User: The target is a cadherin domain of human Protocadherin Fat 4: SRTSYYLDCPELTEIGSKVTQVFATDPDEGSNGQVFYFIKSQSEYFRINATTGEIFNKQILKYQNVTGFSNVNINRHSFIVTSSDRGKPSLISETTVTINIVDSNDNAPQF

The starting design is a 65-residue minibinder: NRPDREIARAMLRQIREYRAELRRDGSPEAAQLVRDLAFLGLDFASYESPRLARRFRRSLRRILQ

Structure prediction before any mutation:
Amino acid sequence: SRTSYYLDCPELTEIGSKVTQVFATDPDEGSNGQVFYFIKSQSEYFRINATTGEIFNKQILKYQNVTGFSNVNINRHSFIVTSSDRGKPSLISETTVTINIVDSNDNAPQF
Amino acid sequence: NRPDREIARAMLRQIREYRAELRRDGSPEAAQLVRDLAFLGLDFASYESPRLARRFRRSLRRILQ
């Protein structure tokens, strides 16, 4: 488990491909060990399996060749994953996941 | 904004998604996740405040109808 996850991810041409997996550990003895995962805000491109923490794309992910010096980084997606246990009270933790879409080796000439 | 409200809304979104999956194909896994997440969300909201618990319960009832 980590306070943040960052990864480079190749282009994904199929919906439902596994991108990565997050892990939260339950530090308290009062829980039965089950953790549930949620993406905190609505995500257009990703979903998470609530019991496994596996993150999948729900949109095709293409690398966009952004010219020059644009401040818009459409290849980088950041979102917060919240985890919760079944303790009483339930314990909440958050981590930031950043997924950077990289060129999938289409081998365009370089300068 | 209020972190407790944001977390409760995220839980309700996830419940809604699994409820939709349950309606489409009757998945036993989806049915169990709806129950588990409903109890988890009620426990969370109740710990945070009676007001959040009432709002969560109201929203949950609408989803499950």

Where does it sit?

Advisor: Its two helices lie across several target strands and their adjoining loops. Binder M11, Q14, D36, L37 and L40 gather around the target's aromatic pair, F36 and F38. On the flanks, binder E6 and D43 form salt bridges with target K40 and K88, respectively. All structures and binding outcomes here are computed predictions, not experimental measurements.

User: Take the best design so far as the template for each variant. Does D36W compromise recognition of the target?

Advisor: Yes, predicted recognition is severely compromised. Binder D36, on helix 2, rests against target F36. Tryptophan might seem a good partner for that ring, but the variant has no reliable bound arrangement, perhaps because the indole is too bulky. The starting design remains the template.

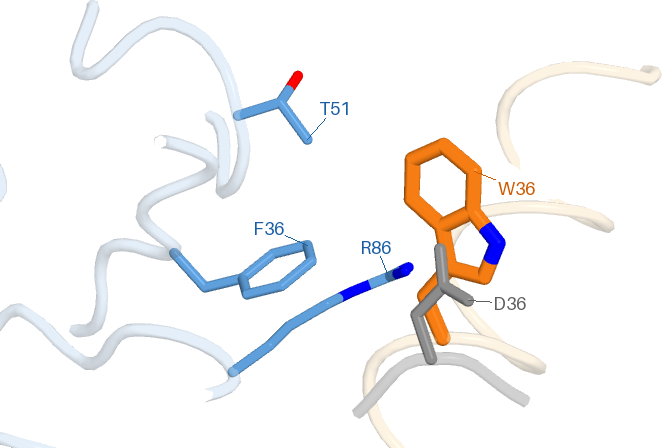
D36W is shown near target F36, T51 and R86, with the old side chain gray, the new one orange and target residues blue. In every panel, a dashed line is a polar contact in that particular model; some don't hold up in repeat predictions, and the text doesn't count them.

User: With M11W, is binding to the target tightened or loosened?

Advisor: Greatly loosened, by the look of the prediction. Binder M11 reaches from helix 1 to target F38, whereas with tryptophan the binder cannot be placed with confidence. A flexible methionine can probably fit a space that a rigid double ring cannot, so M11 stays.

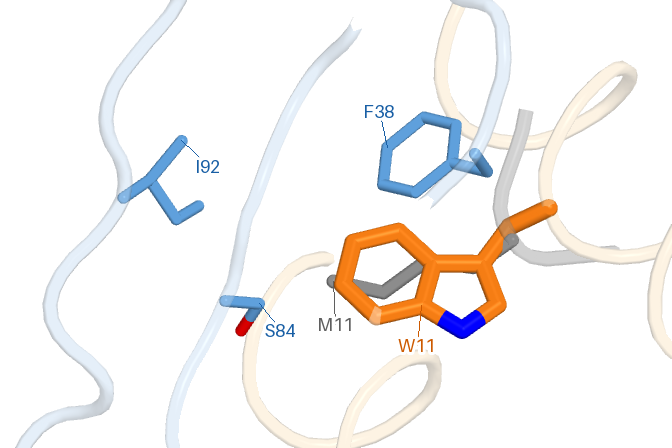
M11W is shown with target F38, S84 and I92.

User: Is this binder improved by L33K together with D36W?

Advisor: It appears not; predicted binding worsens sharply. On helix 2 of the template, L33 grazes target F36 and T51, and D36 lies against target F36. The variant has no dependable pose and is dropped. Since D36W does similar damage alone, the lysine's own effect is unclear, beyond its failure to rescue the tryptophan.

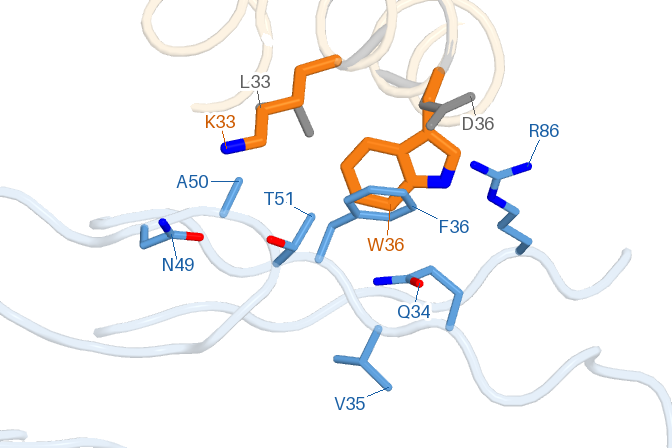
L33K and D36W are laid onto the earlier design's pose, near target residues including F36, T51 and R86.

User: Is E48R a neutral change as far as binding goes?

Advisor: No, it's predicted to be highly beneficial. Binder E48, on helix 2, has no lasting contact with the target. Arginine just brushes target I92, while neighboring binder Y47 gains packing against target K88. These small changes hardly explain so large a gain, though reversing the charge may help settle this part of the helix. E48R joins the template.

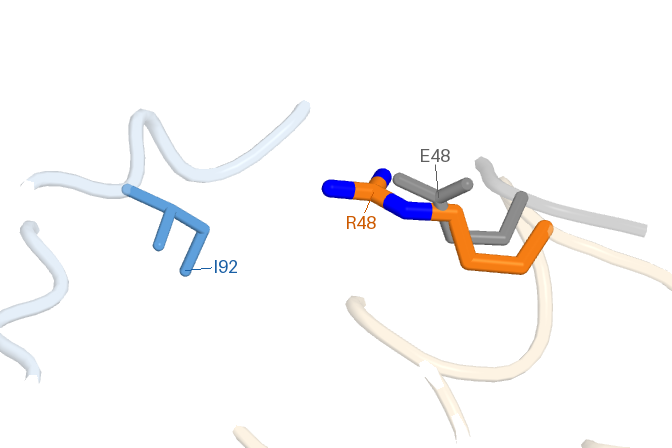
E48R is shown beside target I92.

User: Is the pair D25T and F39D likely to be harmful to binding?

Advisor: No, likely beneficial, according to the prediction. Binder position 25, on helix 1, makes no consistent target contact as either residue. On helix 2, F39 has none either, while its aspartate replacement lightly touches target R86. An acid near that arginine, the removal of an unused hydrophobic ring, or the threonine could each help, but this variant cannot separate them. Both substitutions are carried forward.

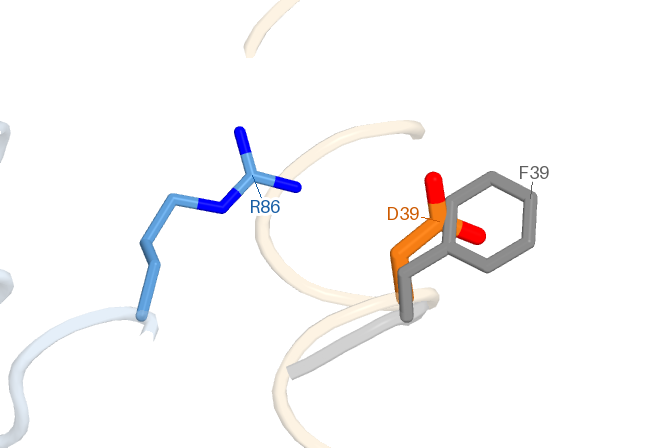
F39D is shown beside target R86.

User: Does L40D compromise recognition of the target?

Advisor: Yes, modelled recognition is compromised. Binder L40, on helix 2, nestles against target F36, F38 and S84. Aspartate keeps the F36 contact and hydrogen-bonds to S84, but loses F38. Binder L33 also settles against target F36. These gains apparently do not repay the cost of replacing hydrophobic packing with a charge, and the template keeps leucine.

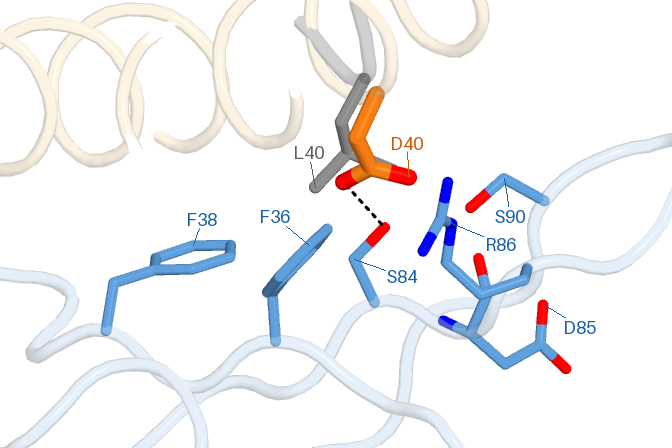
L40D is shown among target residues including F36, F38 and S84.

User: With R13Y, is binding tightened or loosened?

Advisor: Seemingly neither, in the prediction. Binder R13, on helix 1, hydrogen-bonds to the backbone of target I39 and K40 and lies along S41 and Q42. Tyrosine preserves the packing without those bonds, and binder E17 gains a salt bridge to target K58. Either the bonds are dispensable or the new bridge offsets their loss. R13 stays.

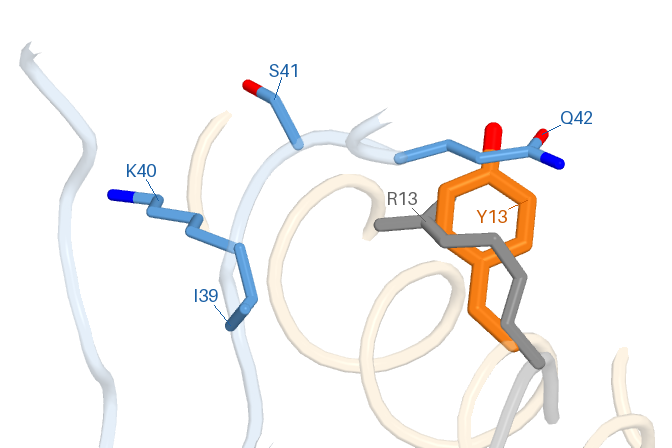
R13Y is shown with target I39, K40, S41 and Q42.

User: Is this binder improved by D36Y?

Advisor: It appears not; computed binding is far worse. In the current template, D36 both touches target F36 and forms a salt bridge with target R86. Tyrosine trades these for packing against target Q34 and T51 and a hydrogen bond to the V35 backbone.

The disturbance spreads. Binder I7, A10 and M11 gain contacts with the target's aromatic pair, but binder L37 and L40 lose target F38, and binder E6 loses its bridge to target K40. Together with D36W, this suggests that a large ring here displaces the binder. Aspartate is retained.

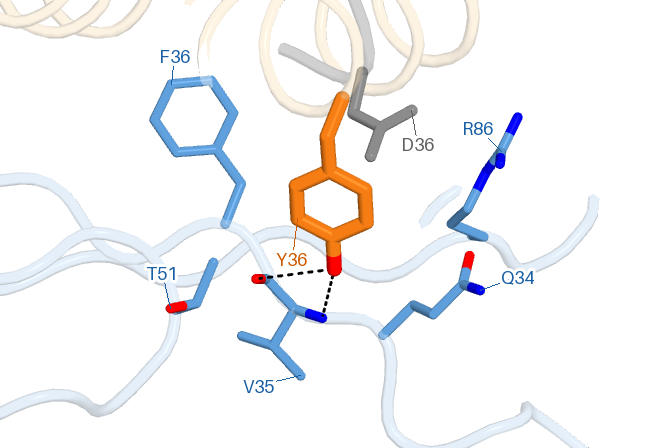
D36Y is shown with target Q34, V35, F36, T51 and R86.

User: Is E17Y a neutral change for binding?

Advisor: No, it's expected to be beneficial. Binder E17, on helix 1, only skims target R47, whereas tyrosine packs against it. Binder Y18 also gains a hydrogen bond to that arginine, binder R13 gains one to the backbone of target S41, and binder L33 meets target F36. An aromatic ring offers arginine a broad surface, which may serve better here than a loosely placed opposite charge. E17Y enters the template.

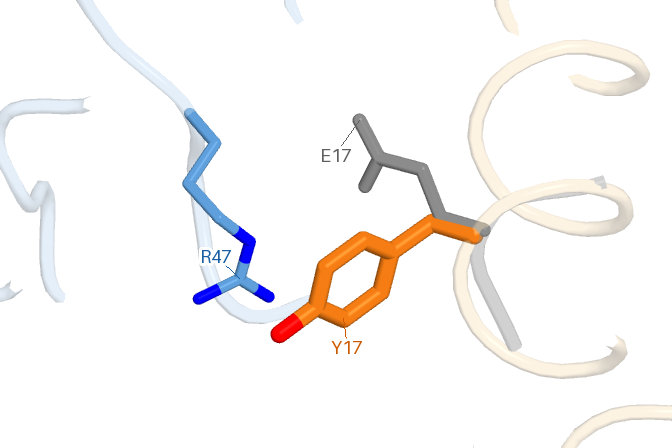
E17Y is shown beside target R47.

User: Is M11L likely to be harmful to binding?

Advisor: No, the prediction is that it's neutral. Leucine contacts target F38 as methionine does. Nearby packing reshuffles: binder I7 and A10 gain target F38 while binder L37 loses it, and binder I7 and Q14 lose target T82 and A50, respectively. Given the tryptophan result, this position seems to suit a medium-sized hydrophobic side chain. The template keeps M11.

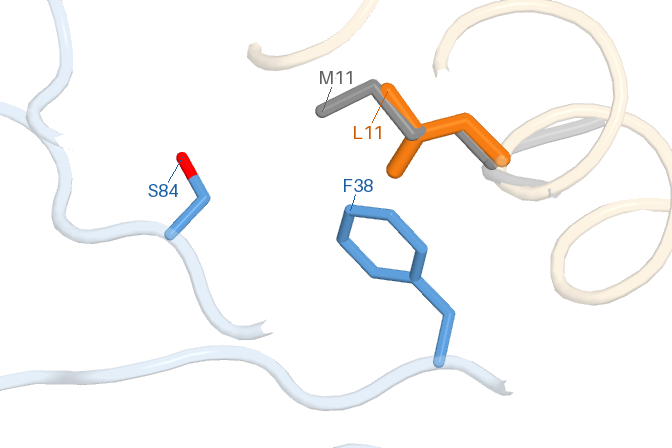
M11L is shown with target F38 and S84.

User: Does Y47D compromise recognition of the target?

Advisor: No, predicted recognition is essentially unaffected. Binder Y47, on helix 2, leans on the target loop at K88 and P89, and aspartate keeps only the P89 contact. The ring therefore seems optional, which also argues against its K88 contact explaining the benefit of E48R. The template is unchanged.

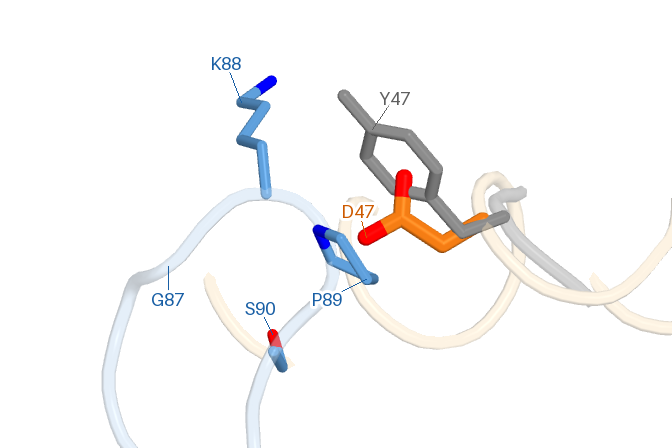
Y47D is shown with target G87, K88, P89 and S90.

User: With A10E, is binding tightened or loosened?

Advisor: Much loosened, going by the model. Binder A10, on helix 1, sits against target K40. Glutamate touches target F38, I39 and K40 and hydrogen-bonds to T82. However, binder I7 loses target T82, binder Q14 loses target A50, and binder R13 loses its bond to the target S41 backbone. The longer, charged side chain probably crowds a close-fitting spot, despite the nearby lysine. Alanine stays.

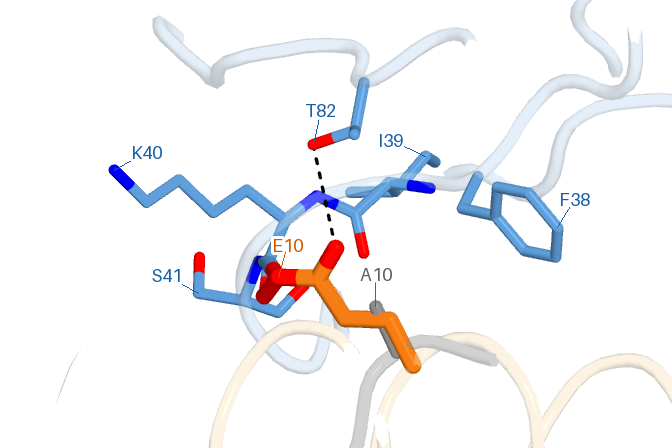
A10E is shown with target F38, I39, K40, S41 and T82.

User: Is this binder improved by D39N?

Advisor: It appears not; predicted binding hardly changes. The binder's D39 has only a glancing contact with target R86, and asparagine has no persistent contact at all. The negative charge seems to contribute little, though D39 remains in the template.

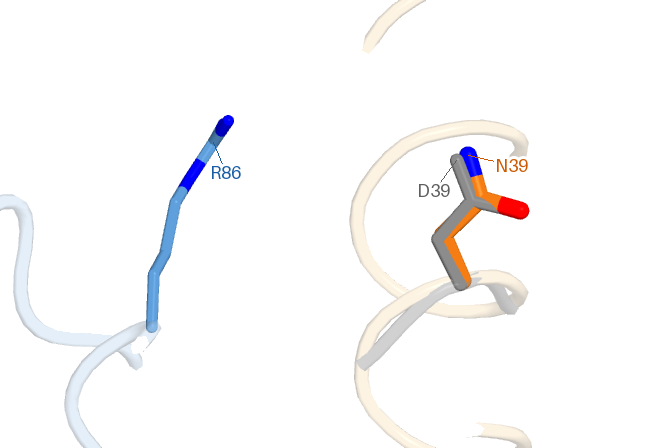
D39N is shown beside target R86.

User: Is combining Q14D with D36Y neutral as far as binding goes?

Advisor: No, it's predicted to be very detrimental. Binder Q14, on helix 1, hydrogen-bonds to the backbone of target Y37 and I48 and touches F38 and A50, while binder D36 engages target F36 and R86. With both replaced, no trustworthy pose emerges. Aspartate lacks glutamine's reach and its hydrogen-bond donor, but D36Y is already very damaging alone, so the cost of Q14D is unknown. Neither is kept.

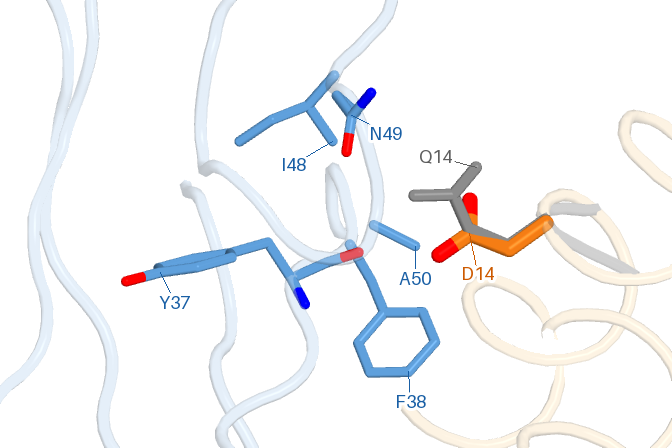
Q14D is laid onto the earlier design's pose, with target Y37, F38, I48, N49 and A50.

User: Is A10W with Y18D likely to be harmful to binding?

Advisor: Yes, likely very harmful, as modelled. On helix 1 of the template, A10 contacts target K40, while Y18 rests on target A50 and hydrogen-bonds to its backbone and to target R47. The variant finds no convincing placement and is set aside. Crowding at position 10 would fit the A10E result, but losing the tyrosine could also be responsible.

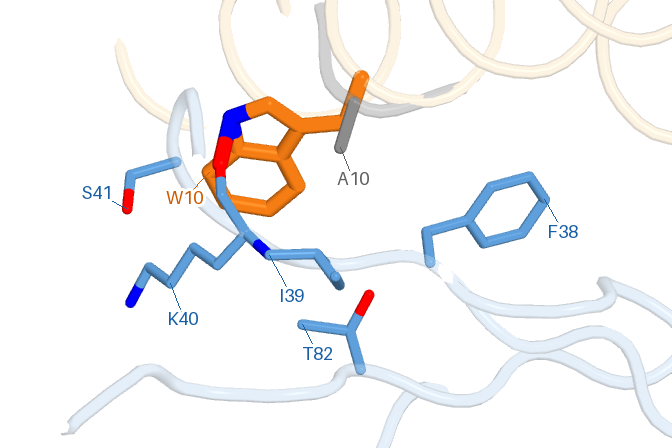
A10W is shown with target F38, I39, K40, S41 and T82.

User: Does D39A compromise recognition of the target?

Advisor: No, computed recognition is about the same, and the template stands. Alanine gives up the faint contact with target R86, as asparagine does. The earlier gain from D25T with F39D thus probably owes little to the acid. It may come from removing phenylalanine or from adding threonine.

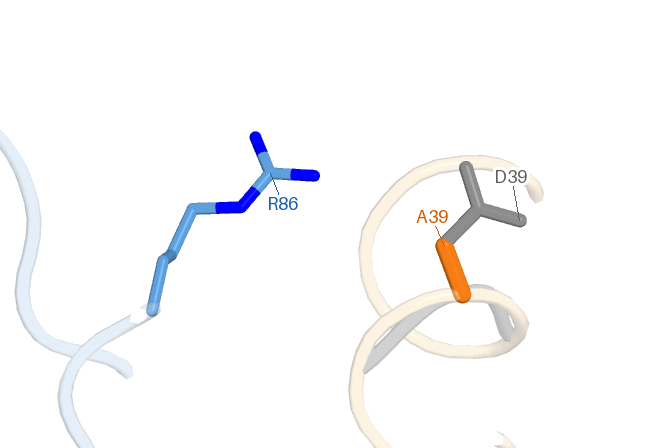
D39A is shown beside target R86.

User: Which design ranks best overall?

Advisor: The one carrying E17Y, D25T, F39D and E48R, which has a confidently modelled interface and is predicted to bind far better than the start: NRPDREIARAMLRQIRYYRAELRRTGSPEAAQLVRDLADLGLDFASYRSPRLARRFRRSLRRILQ

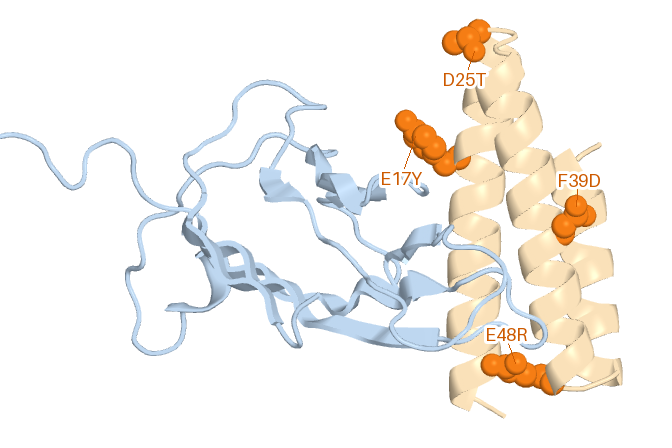
The whole complex is shown with the target pale blue, the binder pale orange and the side chains that differ from the start as orange spheres.

User: What does this target want from a binder?

Advisor: The predictions favor hydrophobic cover over target F36 and F38, supplied by binder M11, L33, L37 and L40, with leucine also acceptable at 11. They favor a small residue at binder position 10 and aspartate at 36, within reach of target R86.

Around that center, they favor binder Y17 against target R47, and arginine over glutamate at binder position 48, for reasons the contacts leave open. Binder Q14 and Y18 hydrogen-bond to the target backbone, and binder E6 and D43 pair with target lysines, although no variant tests these individually. Binder positions 13, 39 and 47 tolerate the replacements tried.

The predictions disfavor large aromatics at binder position 36, tryptophan at 11, and acids at 10 or 40, even where the new side chain gains a hydrogen bond.